The target was a DUF3253 domain-containing protein.

Target sequence: MTTILHSPTLDSILMVEEALQHMNYPKKTELWKALPKKMMYQTFCLIIDYLEQSGKLLMDKDGRIVWTWNPTMIKKIQKPGVKLR

Starting minibinder sequence: SKELLSKLMKVVRRSFGADVVDAIEKAADKPTVDEFLAAVRKVGGDNPNLTNIAEVIYRLMHQ

This is the structural model for those sequences.
């Protein structure tokens, strides 16, 4: 597709995040179909890619999705020789 | 998959701590997901995100 897609709105991104948080390990298409408002699939895919690049979700080879964002405090990093692996 | 399982364990360590990772590993042989989650929650608490991630981990460990 060569048509320029409009950027996702913040509300559409938040809608996808909220829906995913209430589902357990859904397929990408199951999540898309469960959204409370219709969204173009291409727009939905852009949102999912953004969330994955941002570290908020992980995707399985089968296209299933896990919400991984937890804004609570990260456990203390061990002091001596600290490098995260 | 094995790759996803490894990534999820890293997420658990980062977000909930090594003690929760240890709890998951120790509870891996529980025969039901409910028993597994009960054991994990004893250490990691009743966080919905932890519960969801742990449930996926259990499924992946028992595939």
């Amino acid at each position: 597709m060569t048509t320029i897609l409009h950027s996702p709105t913040l509300d559409s991104i938040l809608m996808v995040e909220e829906a995913l948080q209430h589902m357990n390990y859904p397929k990408k298409t199951e999540l898309w179909k469960a959204l409370p408002k219709k969204m173009m699939y291409q727009t939905f895919c852009l949102i999912i890619d953004y969330l994955e690049q941002s570290g908020k979700l992980l995707m399985d080879k089968d296209g299933r999705i896990v919400w991984t964002w937890n804004p609570t405090m990260i456990k203390k990093i061990q002091k001596p020789g600290v490098k995260l692996r | 998959s094995k790759e996803l399982l490894s990534k999820l364990m890293k997420v658990v360590r980062r977000s909930f701590g090594a003690d929760v990772v240890d709890a998951i590993e120790k509870a891996a042989d529980k025969p039901t997901v409910d028993e597994f989650l009960a054991a994990v929650r004893k250490v990691g608490g009743d966080n919905p995100n932890l519960t969801n991630i742990a449930e996926v981990i259990y499924r992946l460990m028992h595939q």

Every structure and every effect on binding described here came from computation, not from an experiment.

The first mutant changed Ser15 to Ile in the binder's first helix, where the serine only grazed the target's Asn70. Predicted binding was greatly diminished. The complex could not be modelled with confidence, but a branched, greasy side chain may have been a poor neighbor for that polar loop residue.

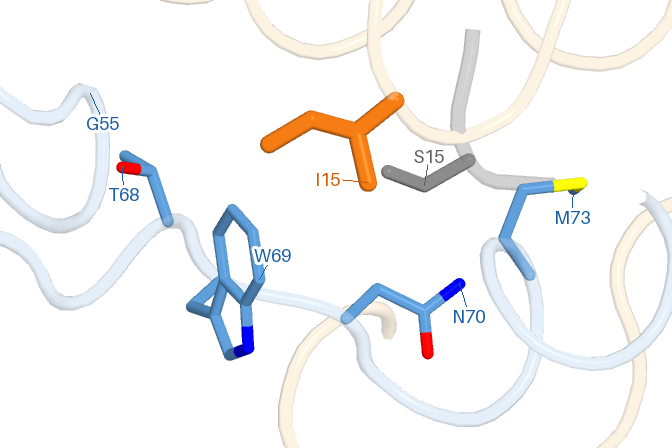
Ser15 to Ile, with the old side chain in gray, the new one in orange and target residues, including Thr68 and Asn70, in blue. Only one of the repeated predictions is pictured each time, with dashes for its possible hydrogen bonds; the text counts only contacts that most of the models share.

On the same helix, Lys7 to Tyr replaced a side chain that lay against Leu58, on a target strand. The replacement severely compromised predicted affinity. No reliable pose emerged; perhaps a rigid ring could not settle where the flexible lysine had.

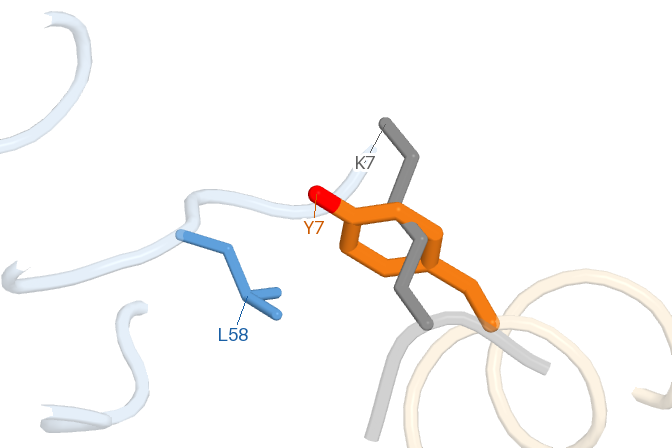
Lys7 to Tyr beside the target's Leu58.

Phe16 to Arg put a charge in place of a first-helix ring that rested on the target's Asn70. Modelled engagement of the target waned sharply. The arginine's contacts were uncertain, though repulsion from the target's nearby Lys75 was one possible cause.

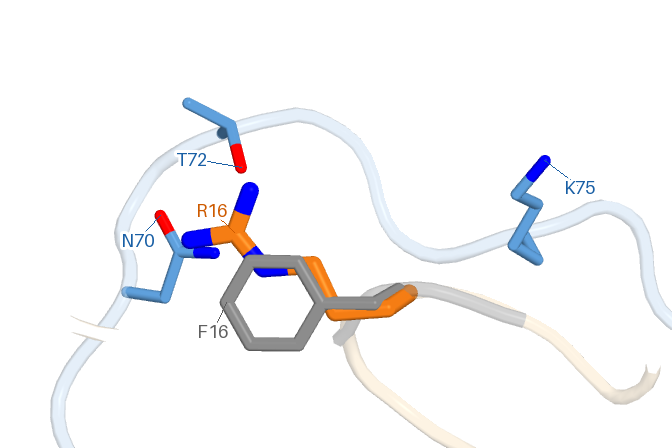
Phe16 to Arg, laid onto the earlier design's pose, with the target's Asn70, Thr72 and Lys75.

In the binder's fourth helix, Val56 to Leu lengthened a side chain nestled against the target's Tyr25 and Val66. Computed binding fell steeply. There was no trustworthy pose, which suggested that the site had little room for leucine's longer reach.

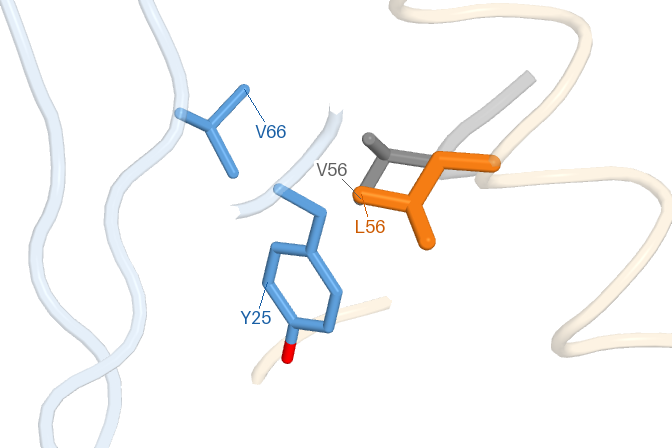
Val56 to Leu with the target's Tyr25 and Val66.

Phe16 to Ile exchanged the ring beside the target's Asn70 for a smaller hydrophobic group. This spared predicted affinity without improving it, so the starting sequence remained the working design. Isoleucine only brushed Asn70, while the backbone of binder Ser1 gained a hydrogen bond to the target's Asp60. The ring seemed dispensable, pointing to arginine's own charge or shape as the earlier problem.

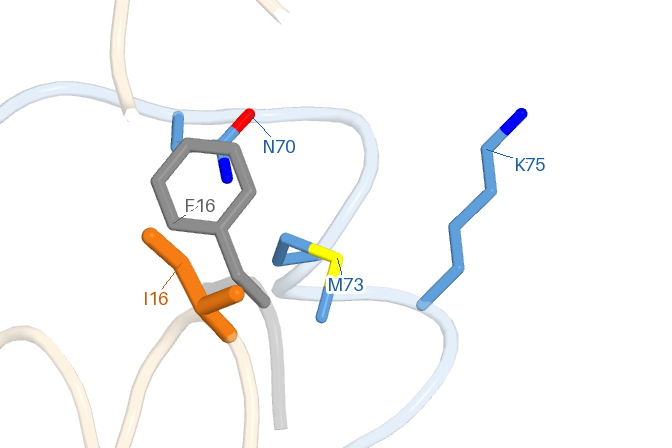
Phe16 to Ile near the target's Asn70, Met73 and Lys75.

Ser15 to Asn offered a longer polar side chain where serine scarcely reached the target's Asn70. Predicted engagement intensified, and this mutant became the working design. Asn15 leaned on Asn70 and hydrogen-bonded to the backbone of the target's Thr68, a bond that isoleucine's side chain could not make and a plausible source of the gain. Elsewhere, the backbone of binder Ser1 bonded to the target's Asp60, and binder Asn49 moved its hydrogen bond along the target's backbone from Trp69 to Trp67.

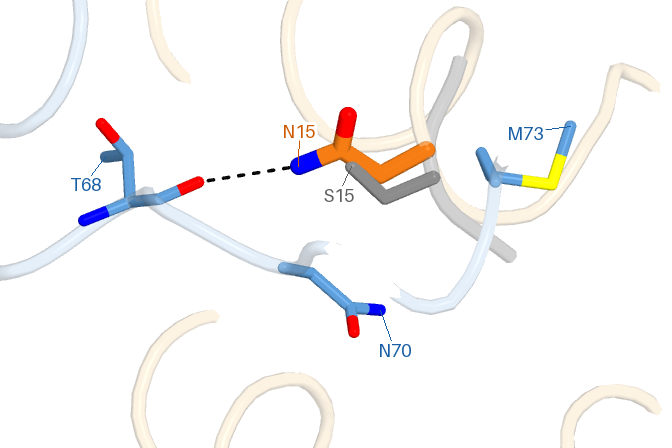
Ser15 to Asn with the target's Thr68, Asn70 and Met73.

The next mutant combined Ser1 to Asp with Leu8 to Ile. The terminal serine had hydrogen-bonded to the target's Asp60, and the first-helix leucine had sat against its Leu58 and Val66. Predicted binding was much diminished, and no dependable pose was found. Repulsion between the aspartates or altered packing at position 8 could have been responsible, but the two could not be separated.

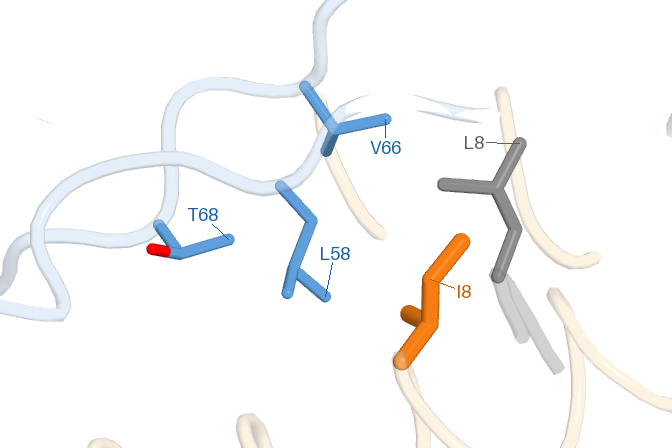
Leu8 to Ile with the target's Leu58, Val66 and Thr68.

Ser1 to Asn came together with Val56 to Gly, altering the binder's contacts with the target's Asp60 and with its Tyr25 and Val66, respectively. The pair badly compromised computed affinity and left the binder's placement uncertain. Glycine probably cost both hydrophobic contact and helix stability, although Asn1 may have contributed.

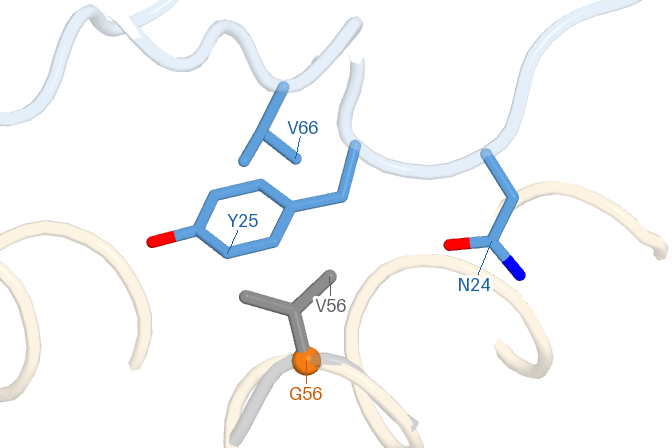
Val56 to Gly, laid onto the earlier design's pose, with the target's Asn24, Tyr25 and Val66.

Val56 to Ile kept valine's branching and added one carbon against the target's Tyr25 and Val66. Modelled engagement dropped sharply. Isoleucine still met both residues, but the binder lost Ser1's backbone bond to target Asp60, Glu3's salt bridge to target Lys61 and Arg59's contact with target Tyr25. As with leucine, extra bulk may have kept the binder from seating properly.

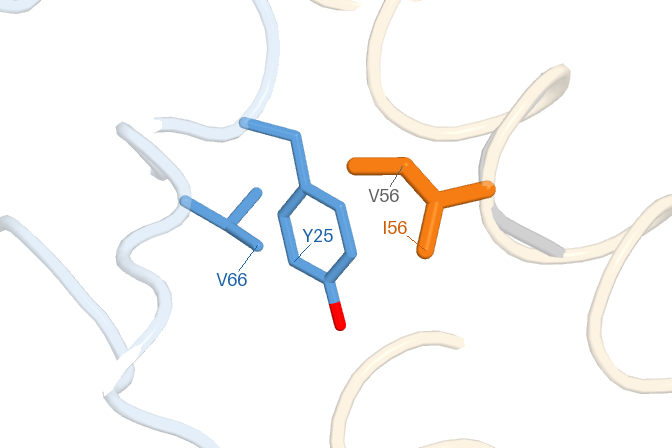
Val56 to Ile, with the old binder laid onto the new pose beside the target's Tyr25 and Val66.

Asn47 to Ser shortened a binder loop residue that just skimmed the target's Asn70. Predicted binding was diminished. Serine made no lasting contact with the target, and the salt bridge from binder Glu3 to target Lys61 disappeared, though the local contacts did not explain why.

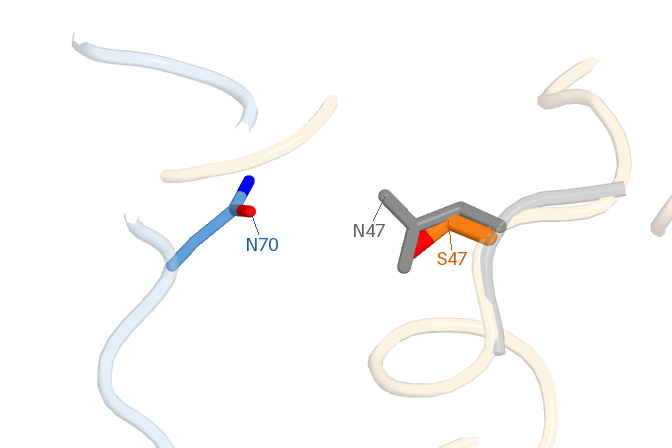
Asn47 to Ser near the target's Asn70.

Met9 to Leu was paired with Glu55 to Lys. The first-helix methionine had no stable target contact, while the fourth-helix glutamate hydrogen-bonded to the target's Asn24. Together the replacements boosted predicted affinity, and both joined Asn15 in the working design. Leu9 stayed out of the interface, and Lys55 rested against Asn24 in place of the hydrogen bond. Better packing there or within the binder might have helped, but neither replacement was tried alone.

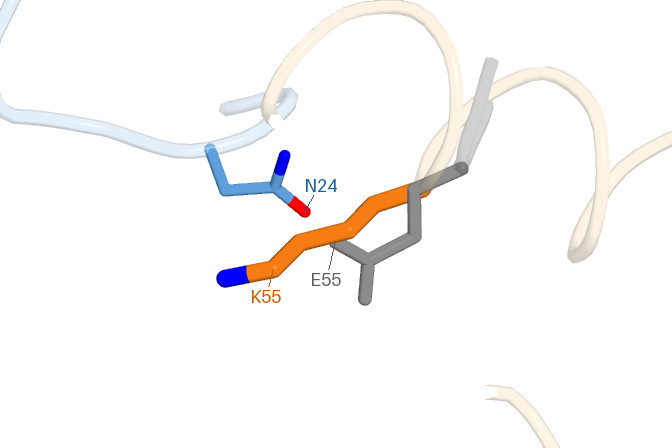
Glu55 to Lys beside the target's Asn24.

Asn49 to Leu, in the fourth helix, removed an amide that bonded to the backbone of the target's Trp67. Computed engagement intensified, and Leu49 was carried into the working design. It fitted against the target's Trp67, Thr68 and Asn70, suggesting that broader packing was worth more here than the hydrogen bond. Meanwhile, binder Asn15 switched its bond from the Thr68 backbone to Asn70, and binder Phe16 lost its packing against Asn70.

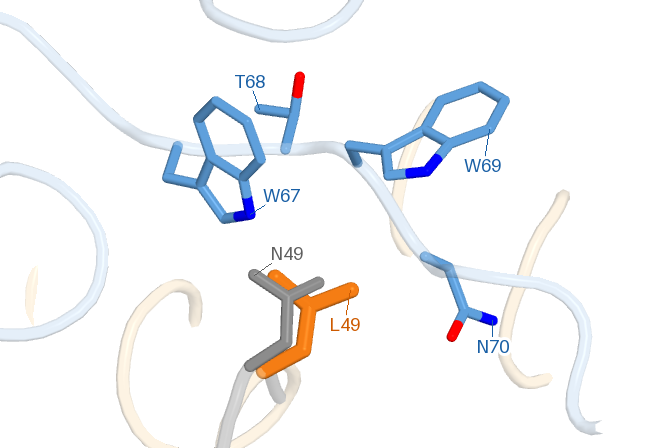
Asn49 to Leu with the target's Trp67, Thr68, Trp69 and Asn70.

Leu8 to Phe placed an aromatic ring where leucine met the target's Leu58 and Val66. Predicted binding was far weaker, and no convincing complex emerged. The ring was probably too bulky for the space between the binder's helix and the target's strands.

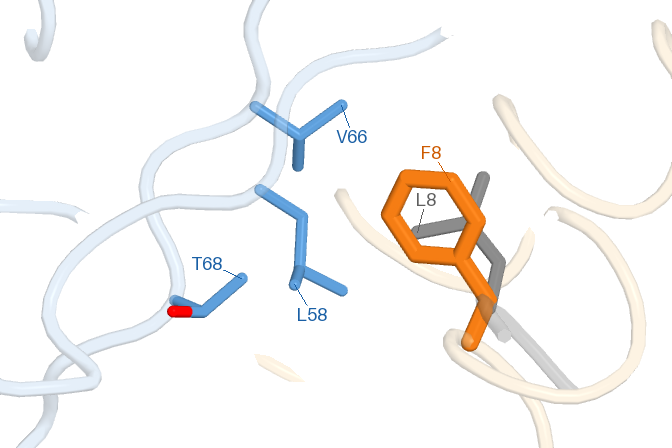
Leu8 to Phe with the target's Leu58, Val66 and Thr68.

Asn52 to Glu added a charge at a fourth-helix position that hydrogen-bonded to the target's Asn24 through both backbone and side chain. The replacement left expected affinity about the same and was not kept. Glutamate made the same bonds, so either polar group apparently served.

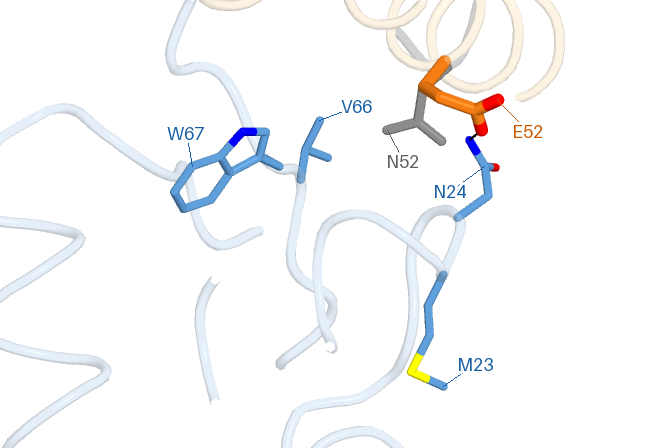
Asn52 to Glu with the target's Met23, Asn24, Val66 and Trp67.

Glu3 to Asp shortened the first-helix side chain that formed a salt bridge with the target's Lys61. Modelled engagement persisted essentially unchanged, and the working design kept Glu3. Aspartate had no consistent target contact, implying that this bridge contributed little on its own.

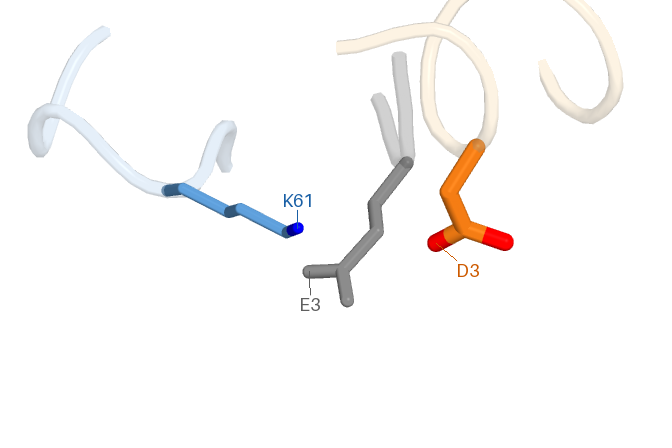
Glu3 to Asp near the target's Lys61.

Leu60 to Tyr enlarged a fourth-helix residue in only glancing contact with the target's Tyr25 and Asp60. Predicted binding was greatly diminished. The new tyrosine hydrogen-bonded to both and pressed against Tyr25, but binder Ser1 lost its bonds to Asp60, and binder Glu3 its bridge to target Lys61. The ring may have made its contacts by displacing the start of the binder's chain.

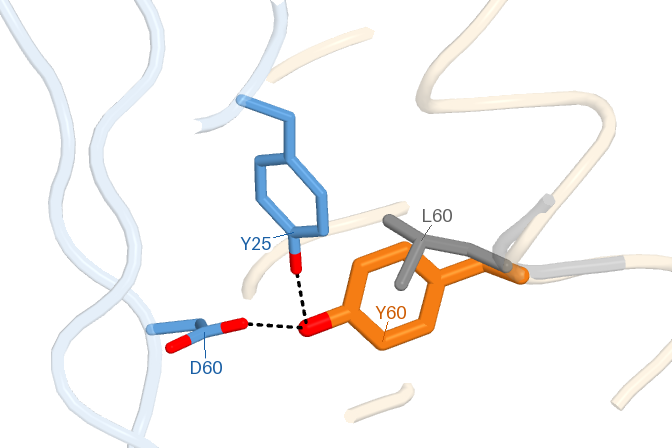
Leu60 to Tyr with the target's Tyr25 and Asp60.

Leu4 to His put a polar ring in the first helix, where leucine touched the target's Tyr25, Leu58 and Asp60. This severely compromised computed affinity. Histidine kept those neighbors and added the target's Met59, but binder Asn52 lost its backbone bond to target Asn24, and binder Lys55 no longer rested there. Burying a polar group in a largely hydrophobic patch was probably costly and may have shifted the binder.

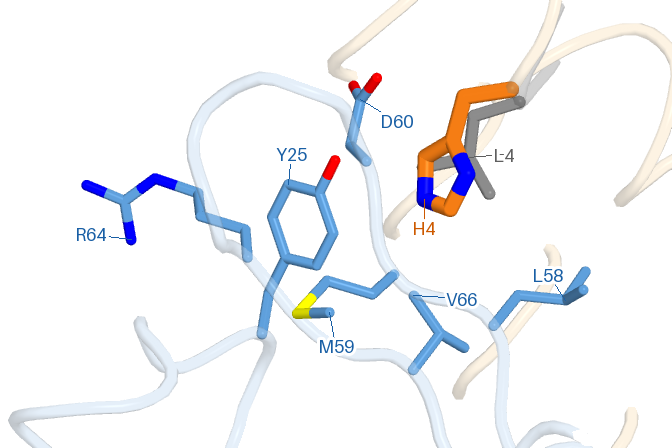
Leu4 to His among target residues including Tyr25, Leu58, Met59 and Asp60.

The best design overall carried Met9 to Leu, Ser15 to Asn, Asn49 to Leu and Glu55 to Lys. It was predicted to bind far better than the starting design, with a confidently modelled interface.

Final sequence: SKELLSKLLKVVRRNFGADVVDAIEKAADKPTVDEFLAAVRKVGGDNPLLTNIAKVIYRLMHQ

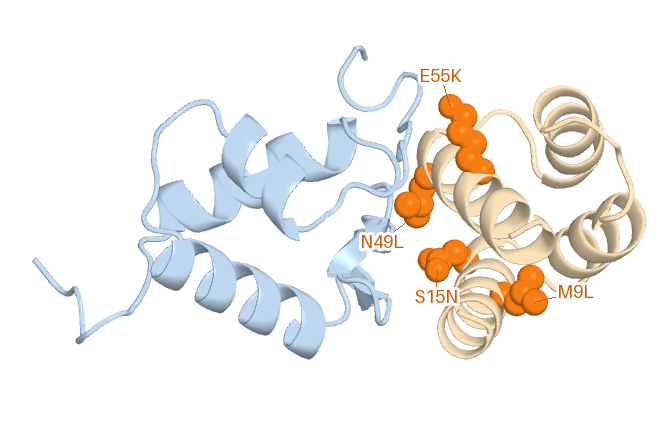
The whole final complex, with the target in pale blue, the binder in pale orange and the side chains that differ from the start as orange spheres.

Taken together, the predictions favored a binder whose first and fourth helices laid closely fitting hydrophobic side chains over the target's Tyr25, Leu58 and Val66. That meant leucine at binder positions 4 and 8 and valine at 56, with the flexible Lys7 alongside. Along the target's Trp67 to Asn70 stretch, where binder Val11 also rested, they favored a hydrogen-bonding asparagine at 15 and a hydrophobic leucine at 49. Beside the target's Asn24, they accepted asparagine or glutamate at binder position 52 and preferred Lys55, at least in company with Leu9.

The predictions tolerated a shorter acid at binder position 3 and isoleucine at 16. They disfavored extra bulk at 8, 56 and 60, polar rings at 4 and 7, isoleucine at 15, arginine at 16 and serine at 47. Around the hydrophobic center, they favored preserving the existing fit over reaching for new contacts.